Editing a minibinder against a Streptococcus glycosyltransferase

The surface that the binder covers on this Streptococcus glycosyltransferase centres on two largely hydrophobic strands, with a helix alongside and charged loops around the rim. The 87-residue minibinder pairs its first and fifth strands with the target's strands and rests its first helix against the neighbouring target helix. Every structure and effect described here comes from computation, and none from a binding measurement.

Target sequence: MKVNILMSTYNGQQFLAEQIRSIQDQSYTDWTLFIRDDGSSDNTKEILKDFEHQDSRIHLIDSDKSDNLGVIKSFHKLVNHHRADYYFFSDQDDVWLPNKLELSLKEAQNYLADLPLMVYM

Starting binder sequence: QRFKLQEAIIRFKPDDDDDDDDELLRALADIALEISAIFPDNLPQLQDISFSVSFDDITYSVHLDPDGNVVVTSDESTEPRLFRIVR

The predicted pose of the binder on its target:
Amino acid sequence: MKVNILMSTYNGQQFLAEQIRSIQDQSYTDWTLFIRDDGSSDNTKEILKDFEHQDSRIHLIDSDKSDNLGVIKSFHKLVNHHRADYYFFSDQDDVWLPNKLELSLKEAQNYLADLPLMVYM
Amino acid sequence: QRFKLQEAIIRFKPDDDDDDDDELLRALADIALEISAIFPDNLPQLQDISFSVSFDDITYSVHLDPDGNVVVTSDESTEPRLFRIVR
Repeated sequence: MKVNILMSTYNGQQFLAEQIRSIQDQSYTDWTLFIRDDGSSDNTKEILKDFEHQDSRIHLIDSDKSDNLGVIKSFHKLVNHHRADYYFFSDQDDVWLPNKLELSLKEAQNYLADLPLMVYM
Repeated sequence: QRFKLQEAIIRFKPDDDDDDDDELLRALADIALEISAIFPDNLPQLQDISFSVSFDDITYSVHLDPDGNVVVTSDESTEPRLFRIVR
């Protein structure tokens, strides 16, 4: 079972590190975090590079580009970058409770696998 | 309280050889974004509306069928795609 977490960032230096740490602190640990920076001008890209270096589950995409695509197109690139069984979305500034992944994955298992599923928690 | 993108989880394994599945996955992400913008209330209220979104020159129509499934069609596809939204 492959779990992808998708995050788009833009000028997030104030809260970004706390957000990523809340993902690193999840009770469910078998995830991959893909992050696309949408053309930040603050310290966001430096913060992201540090996290990618220290945690092998964290990957930056389009790091050699500076395009500001907007949130919709940024998530398009993220969602199609690597295929998974589950796709989670993260804001850069709304920290996760420690059991969010665990509880969300458990809830999704209560629904048949006959159709693509979207769960709002 | 409004819906937020991070409250949405998608379970969908696209077929590696099916470009239509890649398009559906993008559409699901776009629908999650639009729900957070259009419907600040609980998902059961989606039954009262249908809407269209356009991304990359593809238009997606979203509505409920009589069985309560969310139906997505695109102007590039002649076949509707079904998925389930729950809370």

Each candidate is made from the baseline, the best design so far, and compared with it. Edits are discarded unless the candidate becomes the new baseline. Edited residues always belong to the binder, and the partners they touch belong to the target.

1. The edit p.Lys13Tyr replaces a loop lysine that forms a salt bridge with target Asp85. Predicted affinity falls. The tyrosine lies against Asp85 and Ala113, but this packing probably does not make up for the lost charge pair.

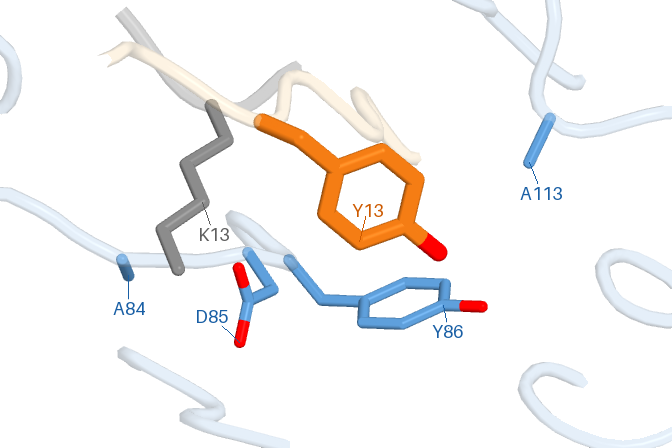
The edit p.Lys13Tyr near target Asp85 and Ala113, with the old side chain in gray, the new one in orange and target residues in blue. Dashes in these pictures mark polar contacts in a single prediction; some don't hold up in repeat predictions, and the text doesn't count them.

2. In p.Ala8Leu + p.Arg11Ile + p.Pro14Ser, the original alanine touches target Tyr120 and the proline Arg83, while the first-strand arginine hydrogen-bonds to the backbone of Ala108, Tyr111 and Leu112. The candidate is inferior by the score. Leu8 adds contact with Met118, but Ile11 cannot make those side-chain hydrogen bonds and Ser14 only grazes the target. Either loss may contribute.

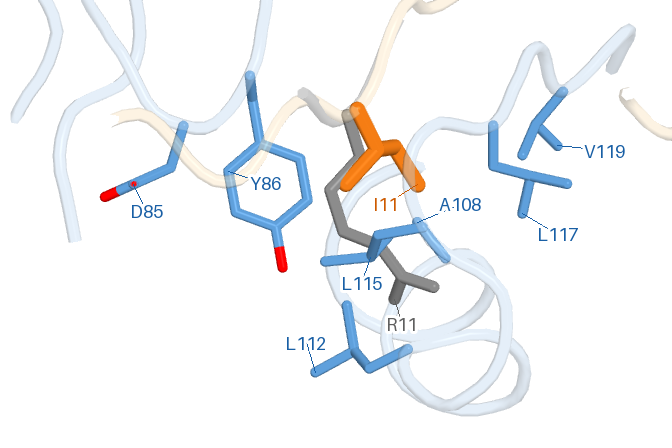
The edit p.Arg11Ile among target Tyr86, Ala108, Leu117 and Val119.

3. The edits p.Glu7Pro + p.Phe12Tyr + p.Thr73Val alter two residues whose backbones pair with target Met121 and Asp85, respectively, and a threonine with no stable contact. Together they are expected to reduce affinity. Both backbone pairings disappear. Proline has no amide hydrogen to donate, which may explain the first loss, although its effect is not isolated.

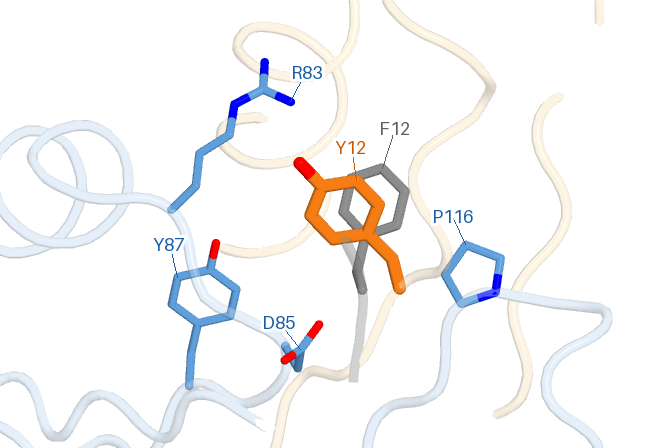
The edit p.Phe12Tyr beside target Asp85, Tyr87 and Pro116.

4. In the first helix, p.Leu24Met changes a leucine that only brushes target Pro116. Predicted affinity falls sharply, and the binder can no longer be placed reliably. So slight a contact does not explain the result.

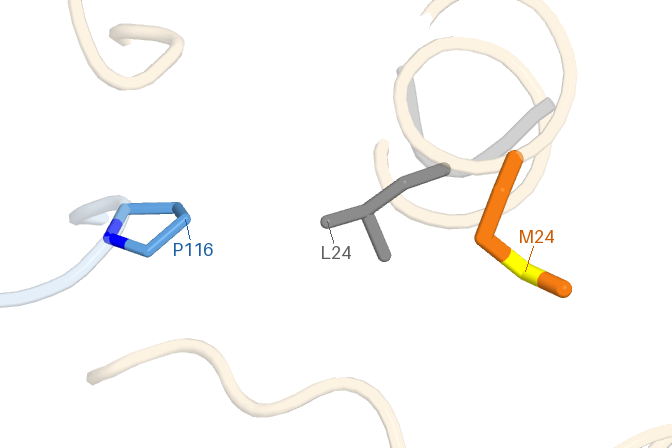
The edit p.Leu24Met near target Pro116, overlaid on the baseline pose.

5. The edit p.Asp22Pro removes a helix aspartate that forms a salt bridge with target Arg83. This candidate is far inferior by the score and has no dependable bound arrangement. Proline removes the charge and may also disturb the helix.

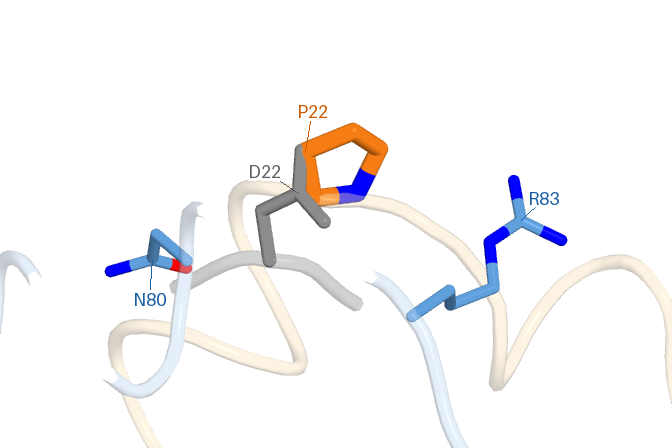
The edit p.Asp22Pro beside target Asn80 and Arg83.

6. With p.Pro14Glu, a loop proline resting against target Arg83 becomes acidic. The edit is expected to reduce affinity greatly, and the modelled complex becomes uncertain. Although glutamate could in principle pair with arginine, the loop may depend on proline's rigidity.

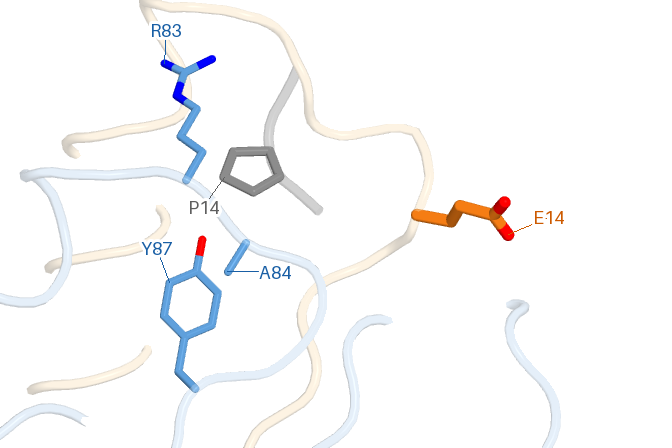
The edit p.Pro14Glu near target Arg83, Ala84 and Tyr87, overlaid on the baseline pose.

7. The edit p.Val86Trp enlarges a fifth-strand valine that nestles among target Tyr111, Leu117 and Val119 while its backbone pairs with Met118 and Tyr120. Predicted affinity falls steeply, with no trustworthy placement of the binder. The indole is probably too bulky to fit while the strands stay paired.

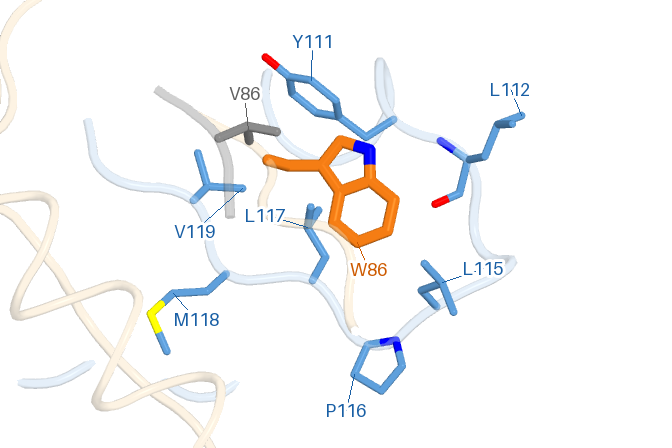
The edit p.Val86Trp among target Tyr111, Leu117 and Val119, overlaid on the baseline pose.

8. The combination p.Gln6Lys + p.Ala8Tyr + p.Val86Thr changes that same valine, the alanine against target Tyr120, and a loop glutamine that hydrogen-bonds to Trp96 and the backbone of Asp91 and Asp94. It is far inferior by the score, and its contacts cannot be assigned with confidence. Altered hydrogen bonding, crowding and a hydroxyl in a hydrophobic site are all possible causes.

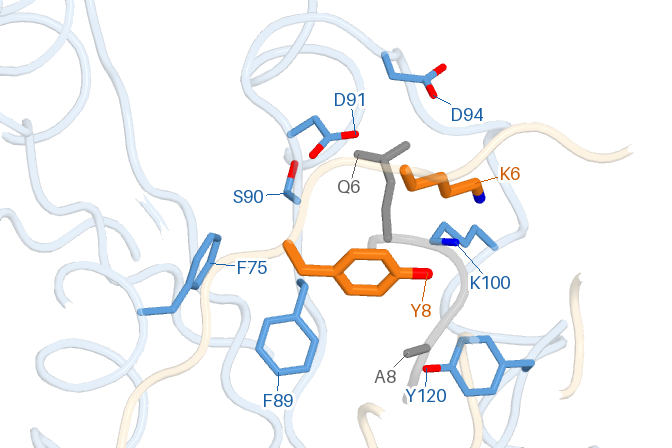
The edits p.Gln6Lys + p.Ala8Tyr near target Asp91, Asp94 and Tyr120, overlaid on the baseline pose.

9. The edit p.Asp30Thr replaces a helix aspartate that both touches and hydrogen-bonds to target His76. Predicted affinity rises markedly, and the candidate becomes the baseline. Threonine keeps the hydrogen bond, and the backbones of binder Arg26 and Phe12 gain bonds to target His76 and Tyr87, respectively. A neutral polar group may let the helix seat better, though the local contacts only partly explain so large a gain.

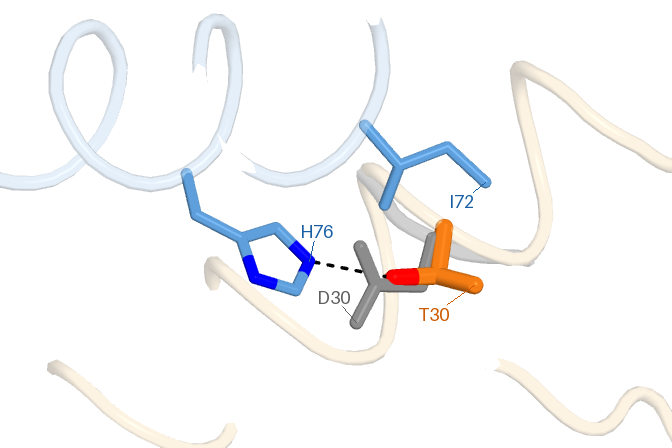
The edit p.Asp30Thr beside target Ile72 and His76.

10. In p.Ile9Met + p.Leu33Phe + p.Thr78Pro, the strand isoleucine touches target Phe88, Ser104 and Val119, the helix leucine touches Ile72 and Phe75, and the loop threonine has no lasting contact. The set is expected to enhance affinity and joins p.Asp30Thr in the baseline. Met9 keeps the old partners and also reaches Tyr86, Phe33 lies against Val71 and Ile72, and Pro78 stays off the interface. Fuller hydrophobic packing is a plausible reason, but no single edit can be credited.

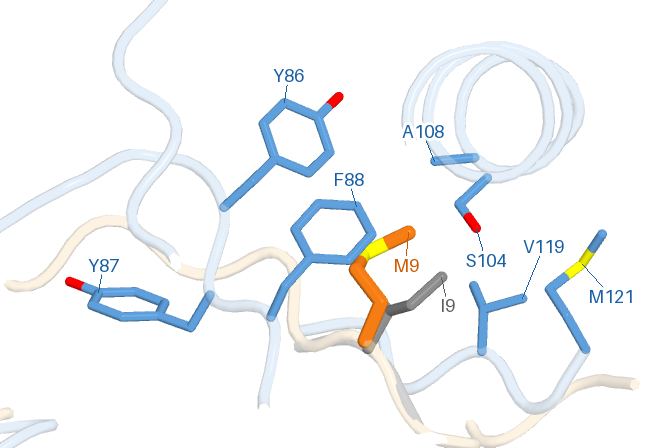
The edit p.Ile9Met among target Tyr86, Phe88, Ser104 and Val119.

11. The edits p.Gln6Phe + p.Ile10Val + p.Arg84Trp replace the hydrogen-bonding loop glutamine, an isoleucine against target Tyr87, Phe89 and Met118, and a fifth-strand arginine in a salt bridge with Asp114. Predicted affinity falls heavily. Phe6 hardly engages the target, Val10 no longer packs against Tyr87, and Trp84 gains nonpolar contacts but loses the salt bridge and its backbone bond to Pro116. The combined polar losses probably outweigh the new packing.

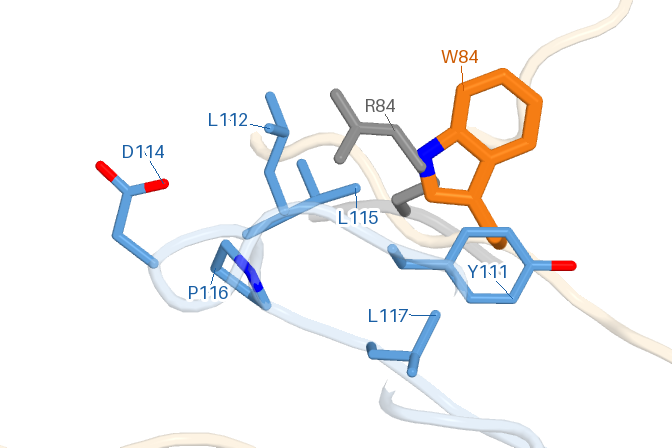
The edit p.Arg84Trp near target Tyr111, Asp114, Leu115 and Leu117.

12. The edit p.Ala32Ser adds a hydroxyl to a helix alanine that touches target Met118 and makes a backbone hydrogen bond to Tyr120. Predicted affinity is essentially unchanged, and the baseline stays. Serine loses that bond but keeps the Met118 contact, apparently being small enough to fit.

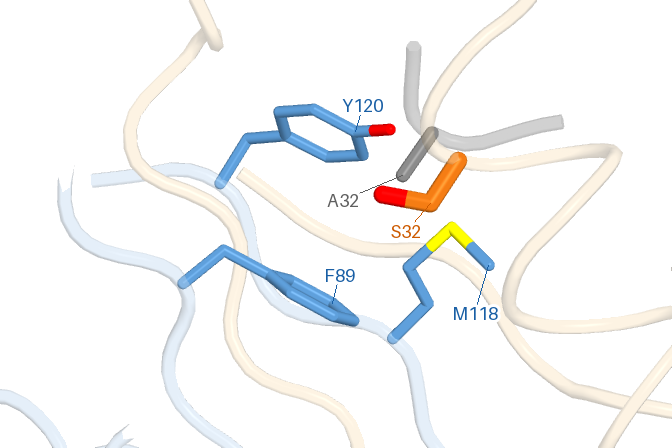
The edit p.Ala32Ser beside target Phe89, Met118 and Tyr120.

13. Now made alone, p.Phe12Tyr alters a first-strand residue that lies against target Pro116 and pairs with the backbone of Asp85. The candidate is inferior by the score. Both interactions persist, so the contacts do not reveal why the hydroxyl is costly.

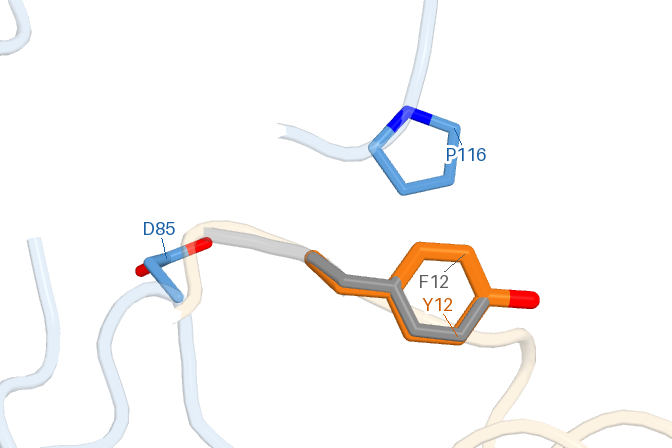
The edit p.Phe12Tyr with target Asp85 and Pro116.

14. The edit p.Ile85Val shortens a fifth-strand side chain lying against target Met118 and Tyr120. The candidate is about level with the baseline and is not retained. Valine reaches both partners, suggesting that the extra carbon contributes little.

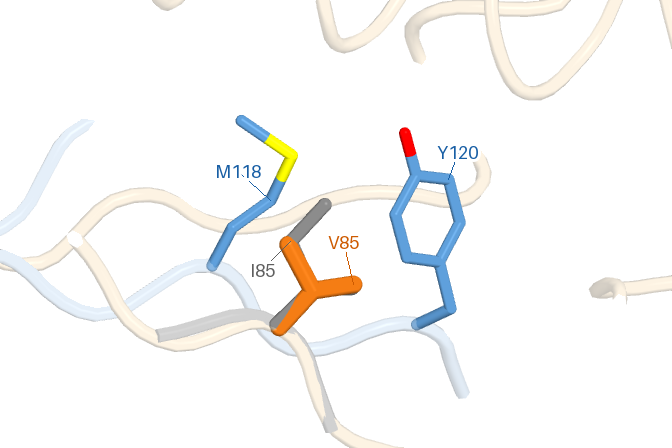
The edit p.Ile85Val against target Met118 and Tyr120.

15. The combination p.Lys4Tyr + p.Arg84His + p.Val86Phe changes a loop lysine that skims target Asp91, the arginine paired with Asp114, and the valine among Tyr111, Leu117 and Val119. It is expected to reduce affinity greatly. Tyr4 remains peripheral and the fifth strand stays paired, but His84 lacks the salt bridge and Phe86 extends to Glu107. Lost charge and added bulk may both matter.

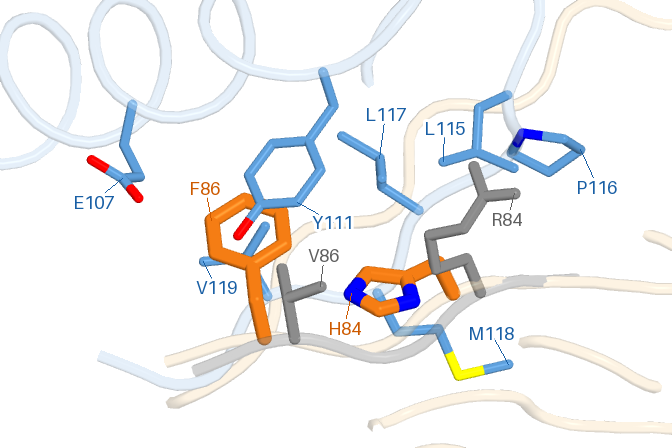
The edits p.Arg84His + p.Val86Phe near target Glu107, Tyr111, Leu115 and Leu117.

16. With p.Ala32Trp, an indole replaces the helix methyl group next to target Met118. Predicted affinity falls sharply. Tryptophan still touches Met118, but the backbone bond to Tyr120 is lost, and binder Gln6 lets go of target Asp91 and Trp96. Because serine loses the same Tyr120 bond without penalty, the likelier cause is bulk that shifts the interface.

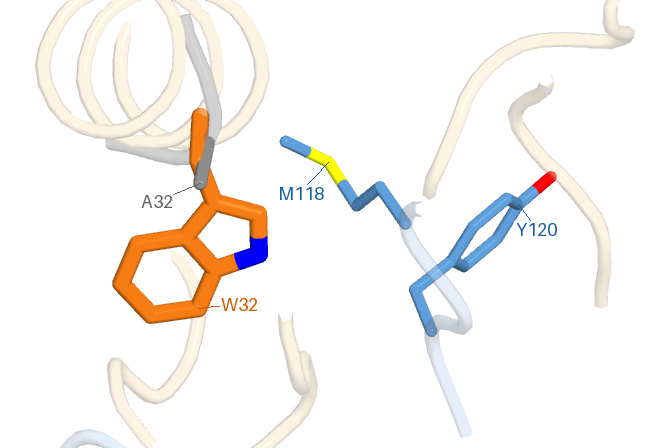
The edit p.Ala32Trp beside target Met118 and Tyr120.

17. The edits p.Arg2Tyr + p.Asp17His + p.Arg84Tyr change two loop residues in marginal contact with target Asp94 and Arg83, respectively, and the arginine paired with Asp114. The candidate is far inferior by the score. Tyr2 meets Asp91, His17 remains marginal, and Tyr84 lies against Tyr111, Leu115 and Leu117. The salt bridge is lost in every candidate that replaces binder Arg84, making it a likely cause, although other edits are always present.

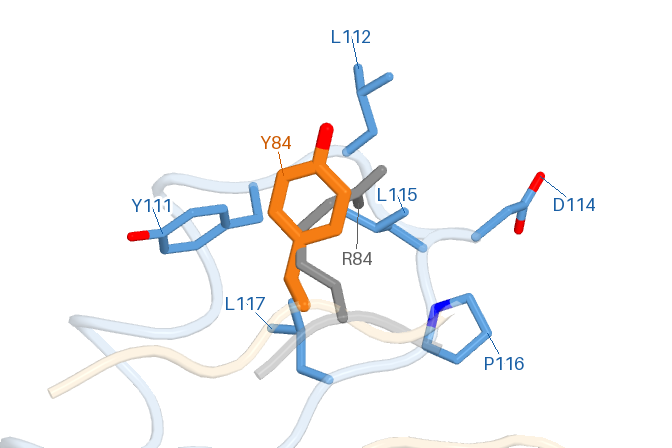
The edit p.Arg84Tyr near target Tyr111, Asp114, Leu115 and Leu117.

18. The edit p.Leu5Ile moves the branch point of a loop side chain touching target Phe75 and Phe89. Predicted affinity holds roughly steady, and the baseline is kept. Isoleucine meets both rings, so this aromatic patch seems to accept either shape.

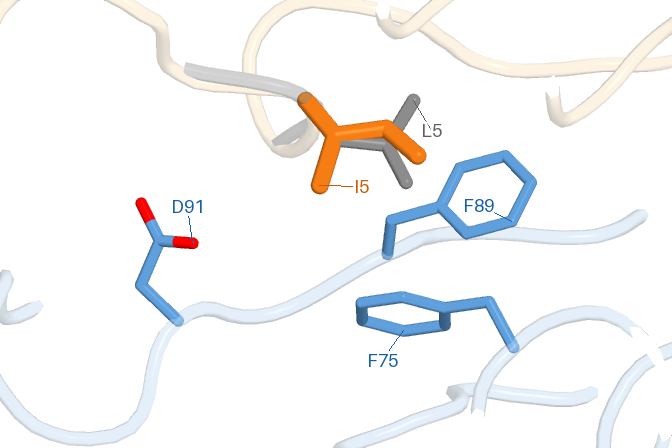
The edit p.Leu5Ile against target Phe75 and Phe89.

19. The edit p.Gln6Glu puts a charge on the loop residue that hydrogen-bonds to target Asp91, Asp94, Trp96 and Lys100. By the score there is little difference, and the edit is not carried forward. Glutamate keeps the bonds to Asp91 and Lys100, loses the others, and sits close to the like charges of both aspartates. Its glutamine-like shape may preserve enough packing to compensate.

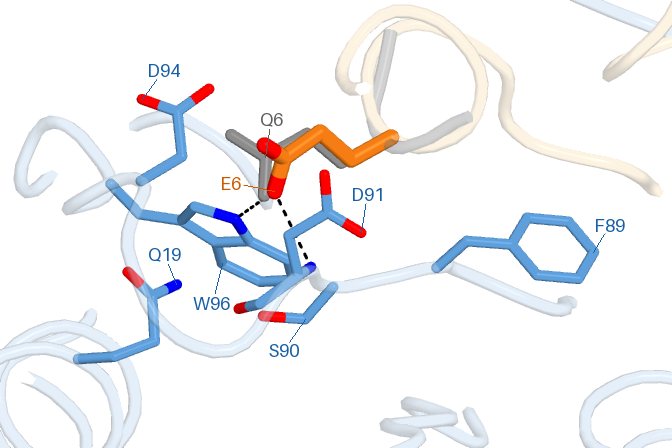
The edit p.Gln6Glu among target Asp91, Asp94 and Trp96.

The best design is candidate 10, which differs from the start by p.Ile9Met + p.Asp30Thr + p.Leu33Phe + p.Thr78Pro. It is far superior to the starting design by the score, and its interface is predicted with confidence.

Final binder sequence: QRFKLQEAMIRFKPDDDDDDDDELLRALATIAFEISAIFPDNLPQLQDISFSVSFDDITYSVHLDPDGNVVVTSDESPEPRLFRIVR

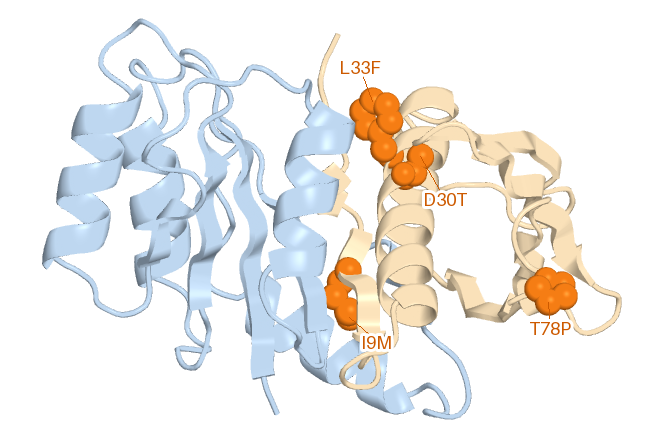
The final complex, with the target in pale blue, the binder in pale orange and the side chains that differ from the start as orange spheres.

The predictions favor a binder whose residues 9 to 12 and 84 to 86 pair with the target's strands and cover their hydrophobic side chains. Within these binder strands they favor phenylalanine over tyrosine at 12, isoleucine or valine at 85, and a compact valine at 86. On the binder helix, the clearest preference is for neutral, polar threonine at 30, facing target His76, along with a small residue at 32. Binder Met9, Phe33 and Pro78 are favored as a group.

Around the rim, the predictions favor an aliphatic residue at binder position 5 and a glutamine-shaped one at 6. They also favor keeping the hydrogen bonds of binder Arg11 and the salt bridges from binder Lys13, Asp22 and Arg84 to target Asp85, Arg83 and Asp114, although the evidence for both binder arginines comes only from combined edits. They disfavor trading these charge pairs for aromatic packing, placing tryptophan at 32 or 86, and introducing glutamate at 14, proline at 22 or methionine at 24.